# Designing an antibody Fv against a Bradyrhizobium DUF6894 protein

The target is a DUF6894 domain-containing protein from Bradyrhizobium, and the sequence used may be just one domain of it.

Target sequence: MSRYFFHVVGGDREYRDDNGLRFDSSQDAAAHAAKIAAELAQDGDQYRGFAVVVTDEDDRELKRVFVKLTEASS

Starting Fv: VH: QVQLQQPGAELVKPGASVKLSCKASGYTSTLDIDHWVKQRPGHGLEWIGEIWPSLDDTNYNEKIQKKATLTADKSSSTAFMQLSSLTSEDSAVYYCARRRHFTFDIVWGAGTTVTVSS VL: DILLTQSPAILSVSPGERVSFSCRASQSVSSYLHWYQQRTNGSPRLLIKYATKLVSGIPSRFSGSGSGTDFTLSINSVESEDIANYYCQQTDDYPYTFGSGTKLEIK

A model of the two together, with the target as the first chain:
Amino acid sequence: MSRYFFHVVGGDREYRDDNGLRFDSSQDAAAHAAKIAAELAQDGDQYRGFAVVVTDEDDRELKRVFVKLTEASS
Amino acid sequence: QVQLQQPGAELVKPGASVKLSCKASGYTSTLDIDHWVKQRPGHGLEWIGEIWPSLDDTNYNEKIQKKATLTADKSSSTAFMQLSSLTSEDSAVYYCARRRHFTFDIVWGAGTTVTVSS
Amino acid sequence: DILLTQSPAILSVSPGERVSFSCRASQSVSSYLHWYQQRTNGSPRLLIKYATKLVSGIPSRFSGSGSGTDFTLSINSVESEDIANYYCQQTDDYPYTFGSGTKLEIK
Repeated sequence: MSRYFFHVVGGDREYRDDNGLRFDSSQDAAAHAAKIAAELAQDGDQYRGFAVVVTDEDDRELKRVFVKLTEASS
Repeated sequence: QVQLQQPGAELVKPGASVKLSCKASGYTSTLDIDHWVKQRPGHGLEWIGEIWPSLDDTNYNEKIQKKATLTADKSSSTAFMQLSSLTSEDSAVYYCARRRHFTFDIVWGAGTTVTVSS
Repeated sequence: DILLTQSPAILSVSPGERVSFSCRASQSVSSYLHWYQQRTNGSPRLLIKYATKLVSGIPSRFSGSGSGTDFTLSINSVESEDIANYYCQQTDDYPYTFGSGTKLEIK
């Protein structure tokens, strides 16, 4: 298991994850990031253009999951 | 600024269930995490589990699996813990605590004293 | 589960003395170790987060040190209001765990 961090970034704002979570693989961490991104998309427009950035303990970017607003029919 | 409101006491019979509430007032965040902690008289603190209300995701201490069920109602900013099949070993103070996902900013409730008595 | 061992169980000191609380983890928790104060009939109160970071509003007489497996909470000059139980908690891995606590008494 490795520790992964889930930073929320967009524009000039960055919310860094100081705690992180342990997962067996980067694929599991990416799935967790997708859940976070989907929830942020439901929270109105305040996270428009944001992404959830998954890093390892050395702050190396492993995945980037963009927050996509929920669209009714497009 | 966040405050957590818990009922002060619950008196319950062995074998019954009880649902404890933890209502947040003040500003909350999408990624706040609610924790529950048990403290028996004369014992230390035991982590029960957590719920991520926005993700509807739970993590439990395996030693107390099936004793507790954590839920949350985002619209009322209230977390719940149901304790089932109560015995005298479940008599304790139960705290809720709320932490931010990104930082370790944590606020504690005053605790609910559960007394299991016939 | 990560076991946190706190020693001693009871510290008895005079006002103004320096005291140190020990917490040892059964495996490395890096810096994911936090310290709480709990007064009689009170809720836990976070003092130190991530091993060394003093929480806003906590008196500067409190400090934390250590990383990995050995951690210390210190009070550089004990006051009567510091009478309480002190607990360490790790959040490195599930399940999160607390130490057994150290009770601070004033002679």

The site spans a helical face, including target H32, K35, I36 and E39, and neighbouring strands and loops, including target R3, V8 and the stretch from Y15 to R22. At the start, heavy-chain CDR-H1 and CDR-H2 cover the helix, CDR-H3 lies along target Y15 to D18, and the light chain meets target R3, D18, N19 and R22. Numbering is sequential along each chain.

All structures are computed, and each mutation's effect is inferred from the modelled interface rather than measured. Each round modifies the reference, the best design so far.

## 1. Light-chain Y32Q and D93R

With light-chain Y32Q and D93R, the predicted interface is likely worse than the starting design's. Light-chain Y32 in CDR-L1 rests against target R3 and N19, while D93 in CDR-L3 grazes target R3 and R22. The mutant cannot be placed reliably. Losing the ring or adding positive charge near two arginines could each be responsible, and both mutations are dropped.

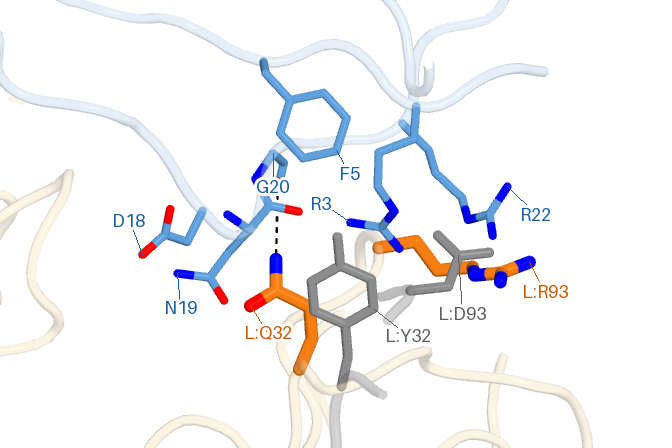
Light-chain Y32Q and D93R near target R3, N19 and R22, with old side chains gray, new ones orange and target residues blue. In every panel, a dashed line is a polar contact in that particular model; the discussion ignores those that don't recur across predictions.

## 2. Light-chain Y32P

Following light-chain Y32P, the binder is predicted to bind less tightly. Again the model finds no trustworthy arrangement. Proline lacks tyrosine's reach toward target R3 and N19 and may also distort the loop, so tyrosine stays.

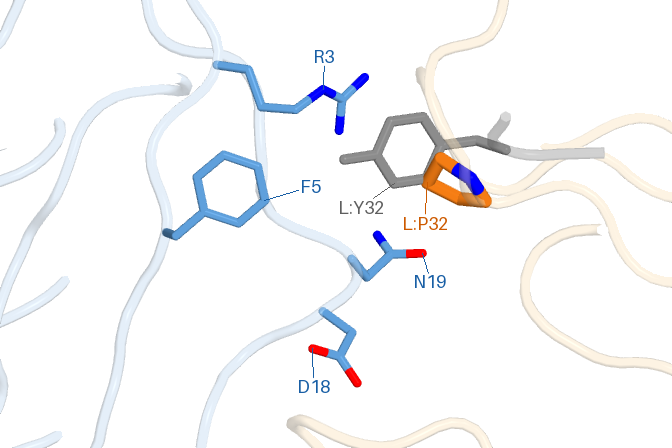
Light-chain Y32P beside target R3, F5, D18 and N19.

## 3. Light-chain D92N

The binder with light-chain D92N is expected to bind about as avidly as the reference. This CDR-L3 aspartate forms salt bridges and backbone hydrogen bonds with target R3 and R22. Asparagine keeps only hydrogen bonds to target R3, which suggests the salt bridges are dispensable. The reference is unchanged.

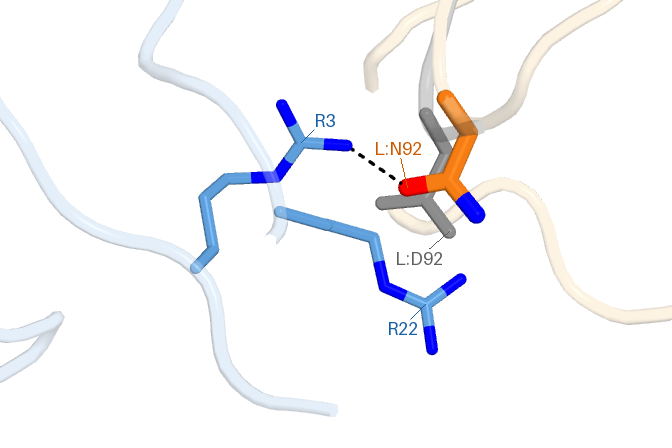
Light-chain D92N with target R3 and R22.

## 4. Heavy-chain S54G and L55F

For heavy-chain S54G and L55F, the predicted interface is likely better than the reference's. In CDR-H2, leucine covers target K35 and I36, and phenylalanine extends that coverage to H32 and E39. Glycine gives up most of serine's contact with target E39, while heavy-chain L31 gains contact with target L40.

A broad ring suits a helical face made of isoleucine and the hydrocarbon stems of charged residues, and glycine may make room for it. Neither mutation is tested alone, and both carry forward.

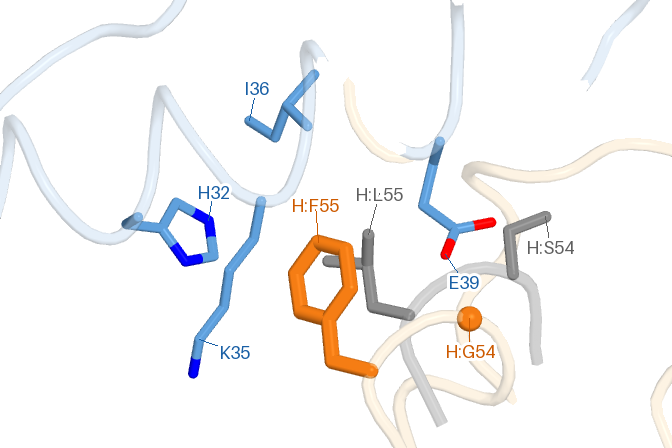
Heavy-chain S54G and L55F against target H32, K35, I36 and E39.

## 5. Heavy-chain F104W

After heavy-chain F104W, the model predicts tighter binding. This CDR-H3 phenylalanine has no consistent target contact, and tryptophan only brushes target N19. Elsewhere, heavy-chain F102 gains a backbone-to-backbone hydrogen bond with target N19, and heavy-chain T30 and L31 add contacts with target D43 and E39, respectively. The larger ring may help indirectly by supporting the loop. It joins the reference.

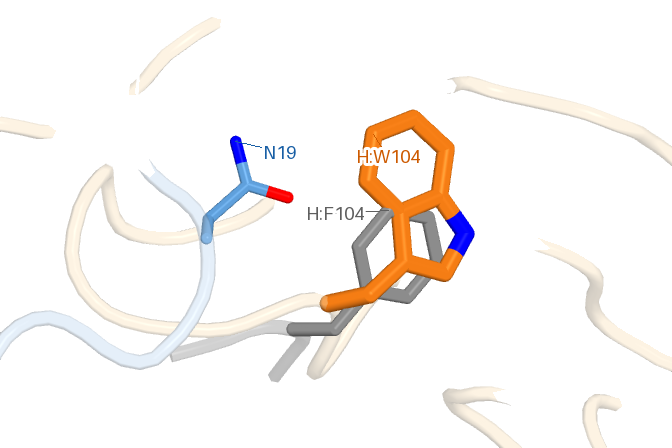
Heavy-chain F104W near target N19.

## 6. Light-chain Y32W, Y50L, D92E and Y94R

Carrying light-chain Y32W, Y50L, D92E and Y94R, the binder is expected to bind far less avidly. Tryptophan adds contact with target F5 but loses tyrosine's hydrogen bonds to target R3 and the N19 backbone. Leucine in CDR-L2 no longer touches or hydrogen-bonds to target N19. Glutamate preserves both salt bridges, and arginine loses a faint contact with target L21.

Heavy-chain F102 also loses its bond to target N19. Stripping that asparagine of partners is a plausible cause, though no single mutation can be blamed. All four are discarded.

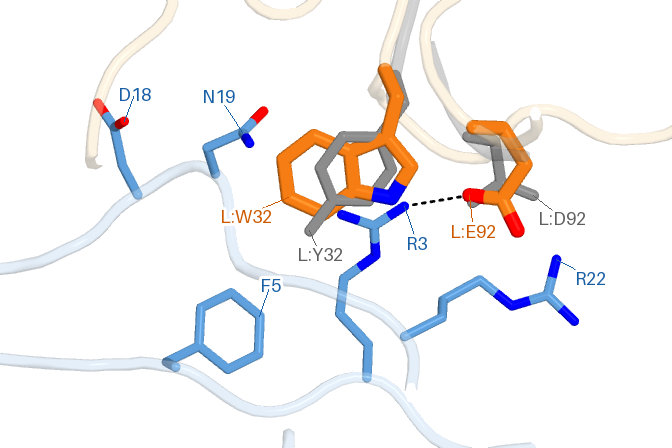
Light-chain Y32W and D92E with target R3, F5, D18, N19 and R22.

## 7. Heavy-chain D57F

Heavy-chain D57F gives a predicted interface that is likely worse than the reference's. It trades a CDR-H2 salt bridge with target K35 for ring contact with target H32, and heavy-chain L31 loses touch with target I36. The lysine seems better served by an opposite charge, so aspartate stays.

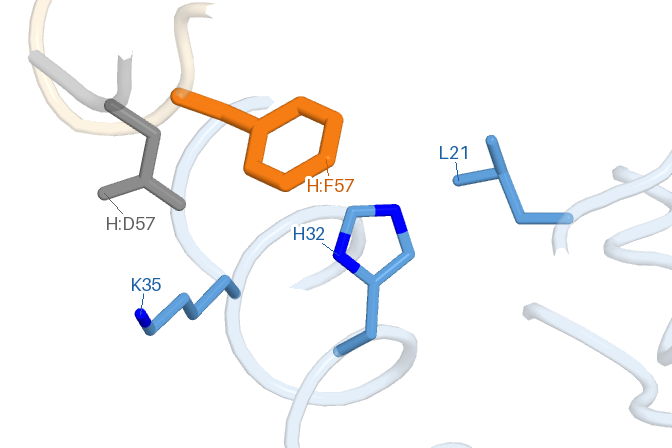
Heavy-chain D57F near target L21, H32 and K35.

## 8. Light-chain D93Y

Following light-chain D93Y, binding is predicted to be tighter. Aspartate hardly reaches target R22, whereas tyrosine lies against it. Aromatic rings pair well with arginine's flat, charged end, and this fuller contact may explain the gain. The mutation is kept.

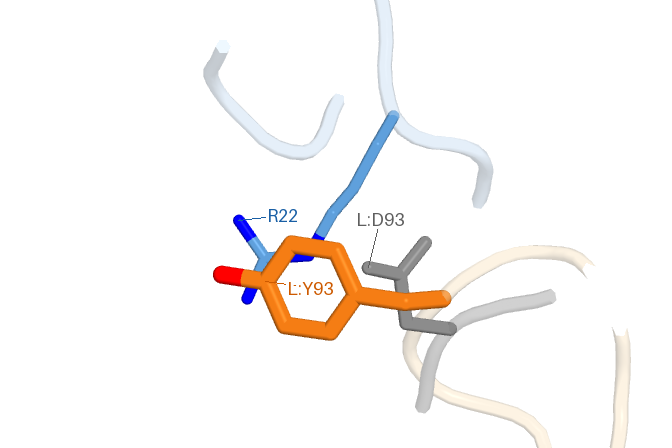
Light-chain D93Y beside target R22.

## 9. Heavy-chain T30G, R99F and F102L with light-chain Y50P

With heavy-chain T30G, R99F and F102L plus light-chain Y50P, the binder is expected to bind far less avidly. Glycine removes CDR-H1's threonine hydrogen bond to target D43, and phenylalanine loses arginine's marginal contact with target N19. Leucine still meets target V8 and Y15 and reaches Y47, but the backbone bonds to target D18 and N19 disappear.

Both light-chain hydrogen bonds to target N19, from positions 32 and 50, vanish too. The pattern recalls round 6, although the mutations cannot be separated. None is retained.

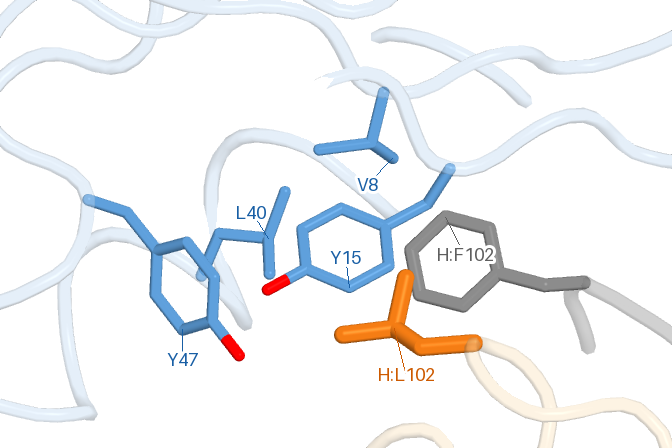
Heavy-chain F102L near target V8, Y15, L40 and Y47, with the old binder laid onto the new pose.

## 10. Heavy-chain G54E

For heavy-chain G54E, the predicted interface is likely far worse than the reference's. Glycine sits at the edge of target E39, and glutamate leaves no dependable model of the complex. Charge repulsion, crowding or a changed loop shape could account for this. Glycine stays.

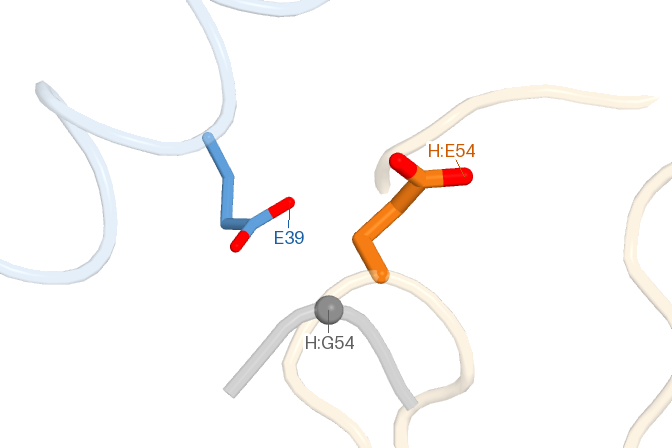
Heavy-chain G54E beside target E39.

## 11. Heavy-chain S29D and P53T

After heavy-chain S29D and P53T, the model predicts tighter binding. Neither original residue holds a lasting target contact. Aspartate in CDR-H1 just skims target Q46, and threonine in CDR-H2 stays clear. Heavy-chain D57 and H101 gain contact with target K35 and F6, respectively, so the loops may settle differently, but direct contacts offer little explanation. Both mutations carry forward.

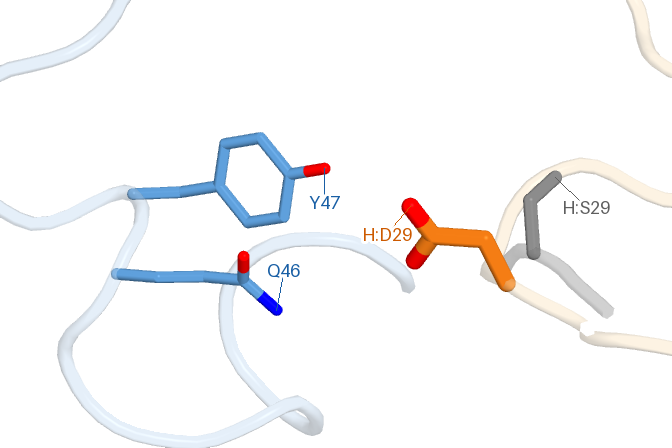
Heavy-chain S29D near target Q46 and Y47.

## 12. Heavy-chain D34M and R100T

The binder with heavy-chain D34M and R100T is expected to bind about as avidly as the reference. Position 34 in CDR-H1 stays away from the target with either residue, and threonine in CDR-H3 loses only a glancing contact with target Y47. Little changes at the interface, and the pair is not adopted.

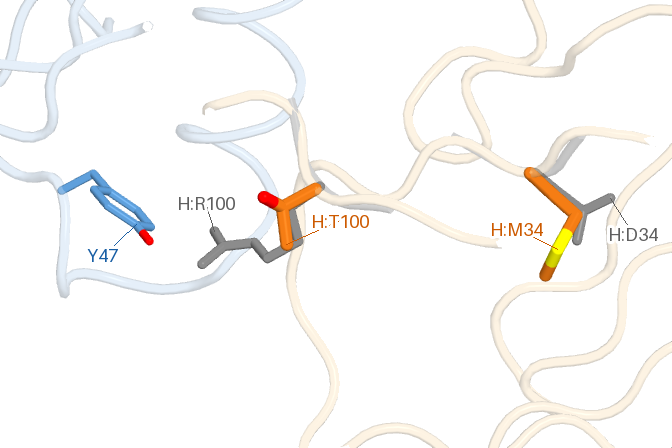
Heavy-chain D34M and R100T, with target Y47.

## 13. Heavy-chain D32S, D34M, D56G and F102R

With heavy-chain D32S, D34M, D56G and F102R, the predicted interface is likely better than the reference's. Arginine gives up phenylalanine's contact with target V8, meets target D17 and hydrogen-bonds to the target R16 backbone. Contact with target Y15 and the backbone bonds to D18 and N19 persist.

Of the three aspartates removed, only heavy-chain D32 touches the target, faintly at E39, and their replacements make no stable contact. Shedding negative charge may suit this acid-rich site, but the credit belongs to the group. All four are kept.

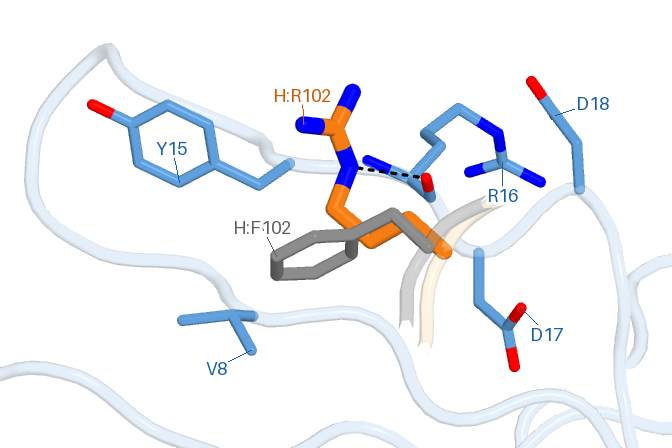
Heavy-chain F102R with target V8, Y15, R16, D17 and D18.

## 14. Light-chain Y32R

Following light-chain Y32R, predicted binding is about as tight as the reference's. Arginine loses the hydrogen bond to target R3 and brings a like charge close to it. However, it still lies against target R3 and N19 and bonds to the N19 backbone. A long hydrogen-bond donor may therefore be enough here. Tyrosine remains in the reference.

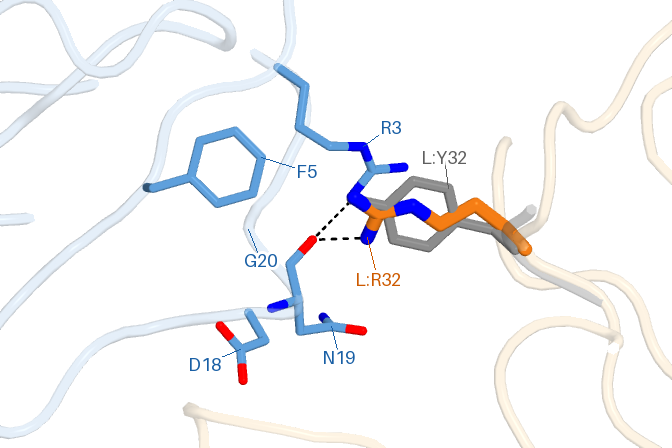
Light-chain Y32R near target R3, F5, D18 and N19.

## 15. Heavy-chain R102E

With heavy-chain R102E, the binder is expected to bind about as avidly as the reference. Glutamate loses the contacts with target Y15, R16 and D17 but preserves the backbone bonds to target D18 and N19. Tolerance of a charge reversal suggests that the main chain matters most here, and cautions against crediting arginine for round 13. The reference stands.

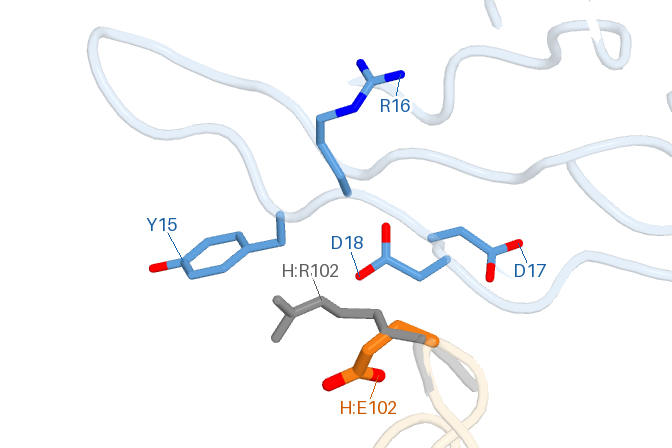
Heavy-chain R102E beside target Y15, R16, D17 and D18.

## 16. Light-chain D92W and Y93N

For light-chain D92W and Y93N, the predicted interface is likely on a par with the reference's. Tryptophan replaces the salt bridges with packing against target R3 and R22, keeping the backbone bond to R3. Asparagine hydrogen-bonds to target R22, as tyrosine does in the reference, but loses the ring contact. One ring may compensate for the other. Neither mutation is adopted.

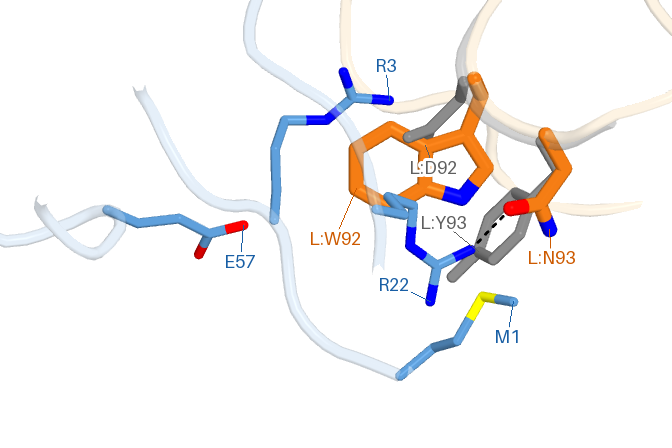
Light-chain D92W and Y93N near target R3 and R22.

## 17. Light-chain Y93F

After light-chain Y93F, the model predicts about equally tight binding. Phenylalanine loses the hydrogen bond to target R22 but still lies against it, suggesting that the ring suffices without the hydroxyl. Tyrosine is retained.

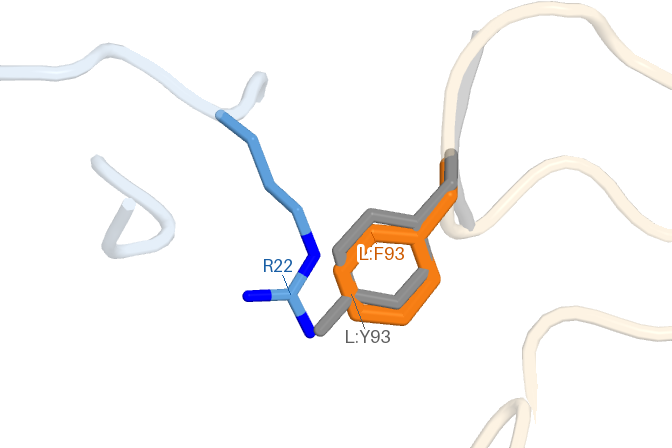
Light-chain Y93F against target R22.

## 18. Heavy-chain D29Y

The binder with heavy-chain D29Y is expected to bind about as avidly as the reference. Aspartate only grazes target E39, and tyrosine makes no regular contact. Heavy-chain framework residue K74 loses its salt bridge to target E39 at no evident cost. Position 29 appears tolerant, and the reference is unchanged.

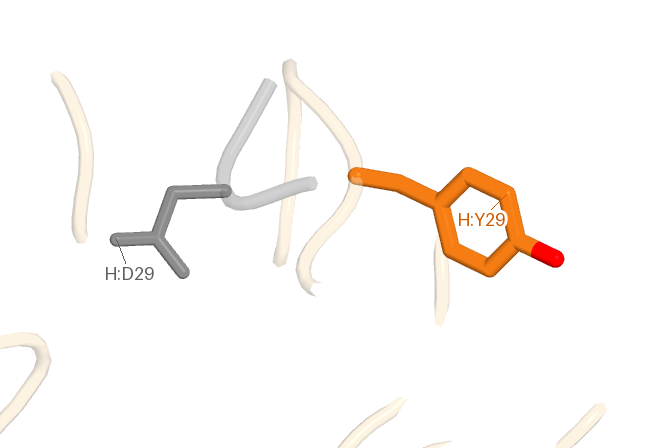
Heavy-chain D29Y, with no target residue close enough to be drawn.

## The final design

The best design comes from round 13. It carries heavy-chain S29D, D32S, D34M, P53T, S54G, L55F, D56G, F102R and F104W, plus light-chain D93Y. Its interface is modelled with confidence and predicted to be far better than the starting one.

Final Fv: VH: QVQLQQPGAELVKPGASVKLSCKASGYTDTLSIMHWVKQRPGHGLEWIGEIWTGFGDTNYNEKIQKKATLTADKSSSTAFMQLSSLTSEDSAVYYCARRRHRTWDIVWGAGTTVTVSS VL: DILLTQSPAILSVSPGERVSFSCRASQSVSSYLHWYQQRTNGSPRLLIKYATKLVSGIPSRFSGSGSGTDFTLSINSVESEDIANYYCQQTDYYPYTFGSGTKLEIK

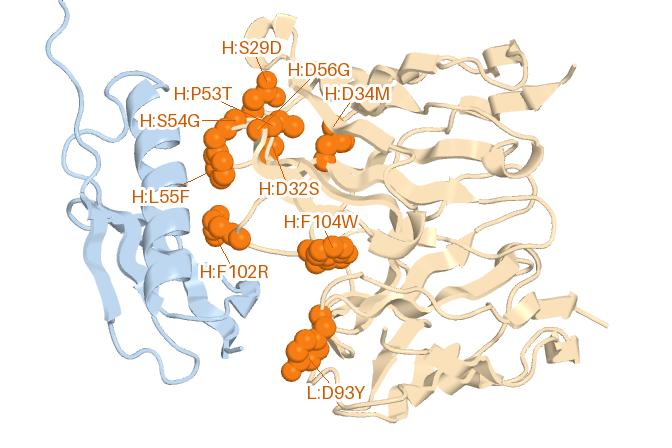
The whole final complex, with the target pale blue, the binder pale orange and side chains that differ from the start as orange spheres.

## What this target wants

On the helix, the predictions favor hydrophobic cover over target H32, I36 and L40, supplied by heavy-chain L31, W52 and F55. Alongside it, they favor a small residue at heavy-chain 54 and an acid at 57 to meet target K35. Heavy-chain T30 adds a hydrogen bond to target D43.

At target D18 and N19, they favor hydrogen bonds from the backbone of heavy-chain 102, whose side chain can vary, with tryptophan nearby at 104. Target N19 also draws on light-chain Y50 and a long donor, tyrosine or arginine, at light-chain 32. Target R22 appears to suit an aromatic ring from CDR-L3, while the charge at light-chain 92 looks optional.

The predictions argue against glutamate at heavy-chain 54, phenylalanine in place of heavy-chain D57, proline at light-chain 32, and combinations that strip the hydrogen bonds around target N19.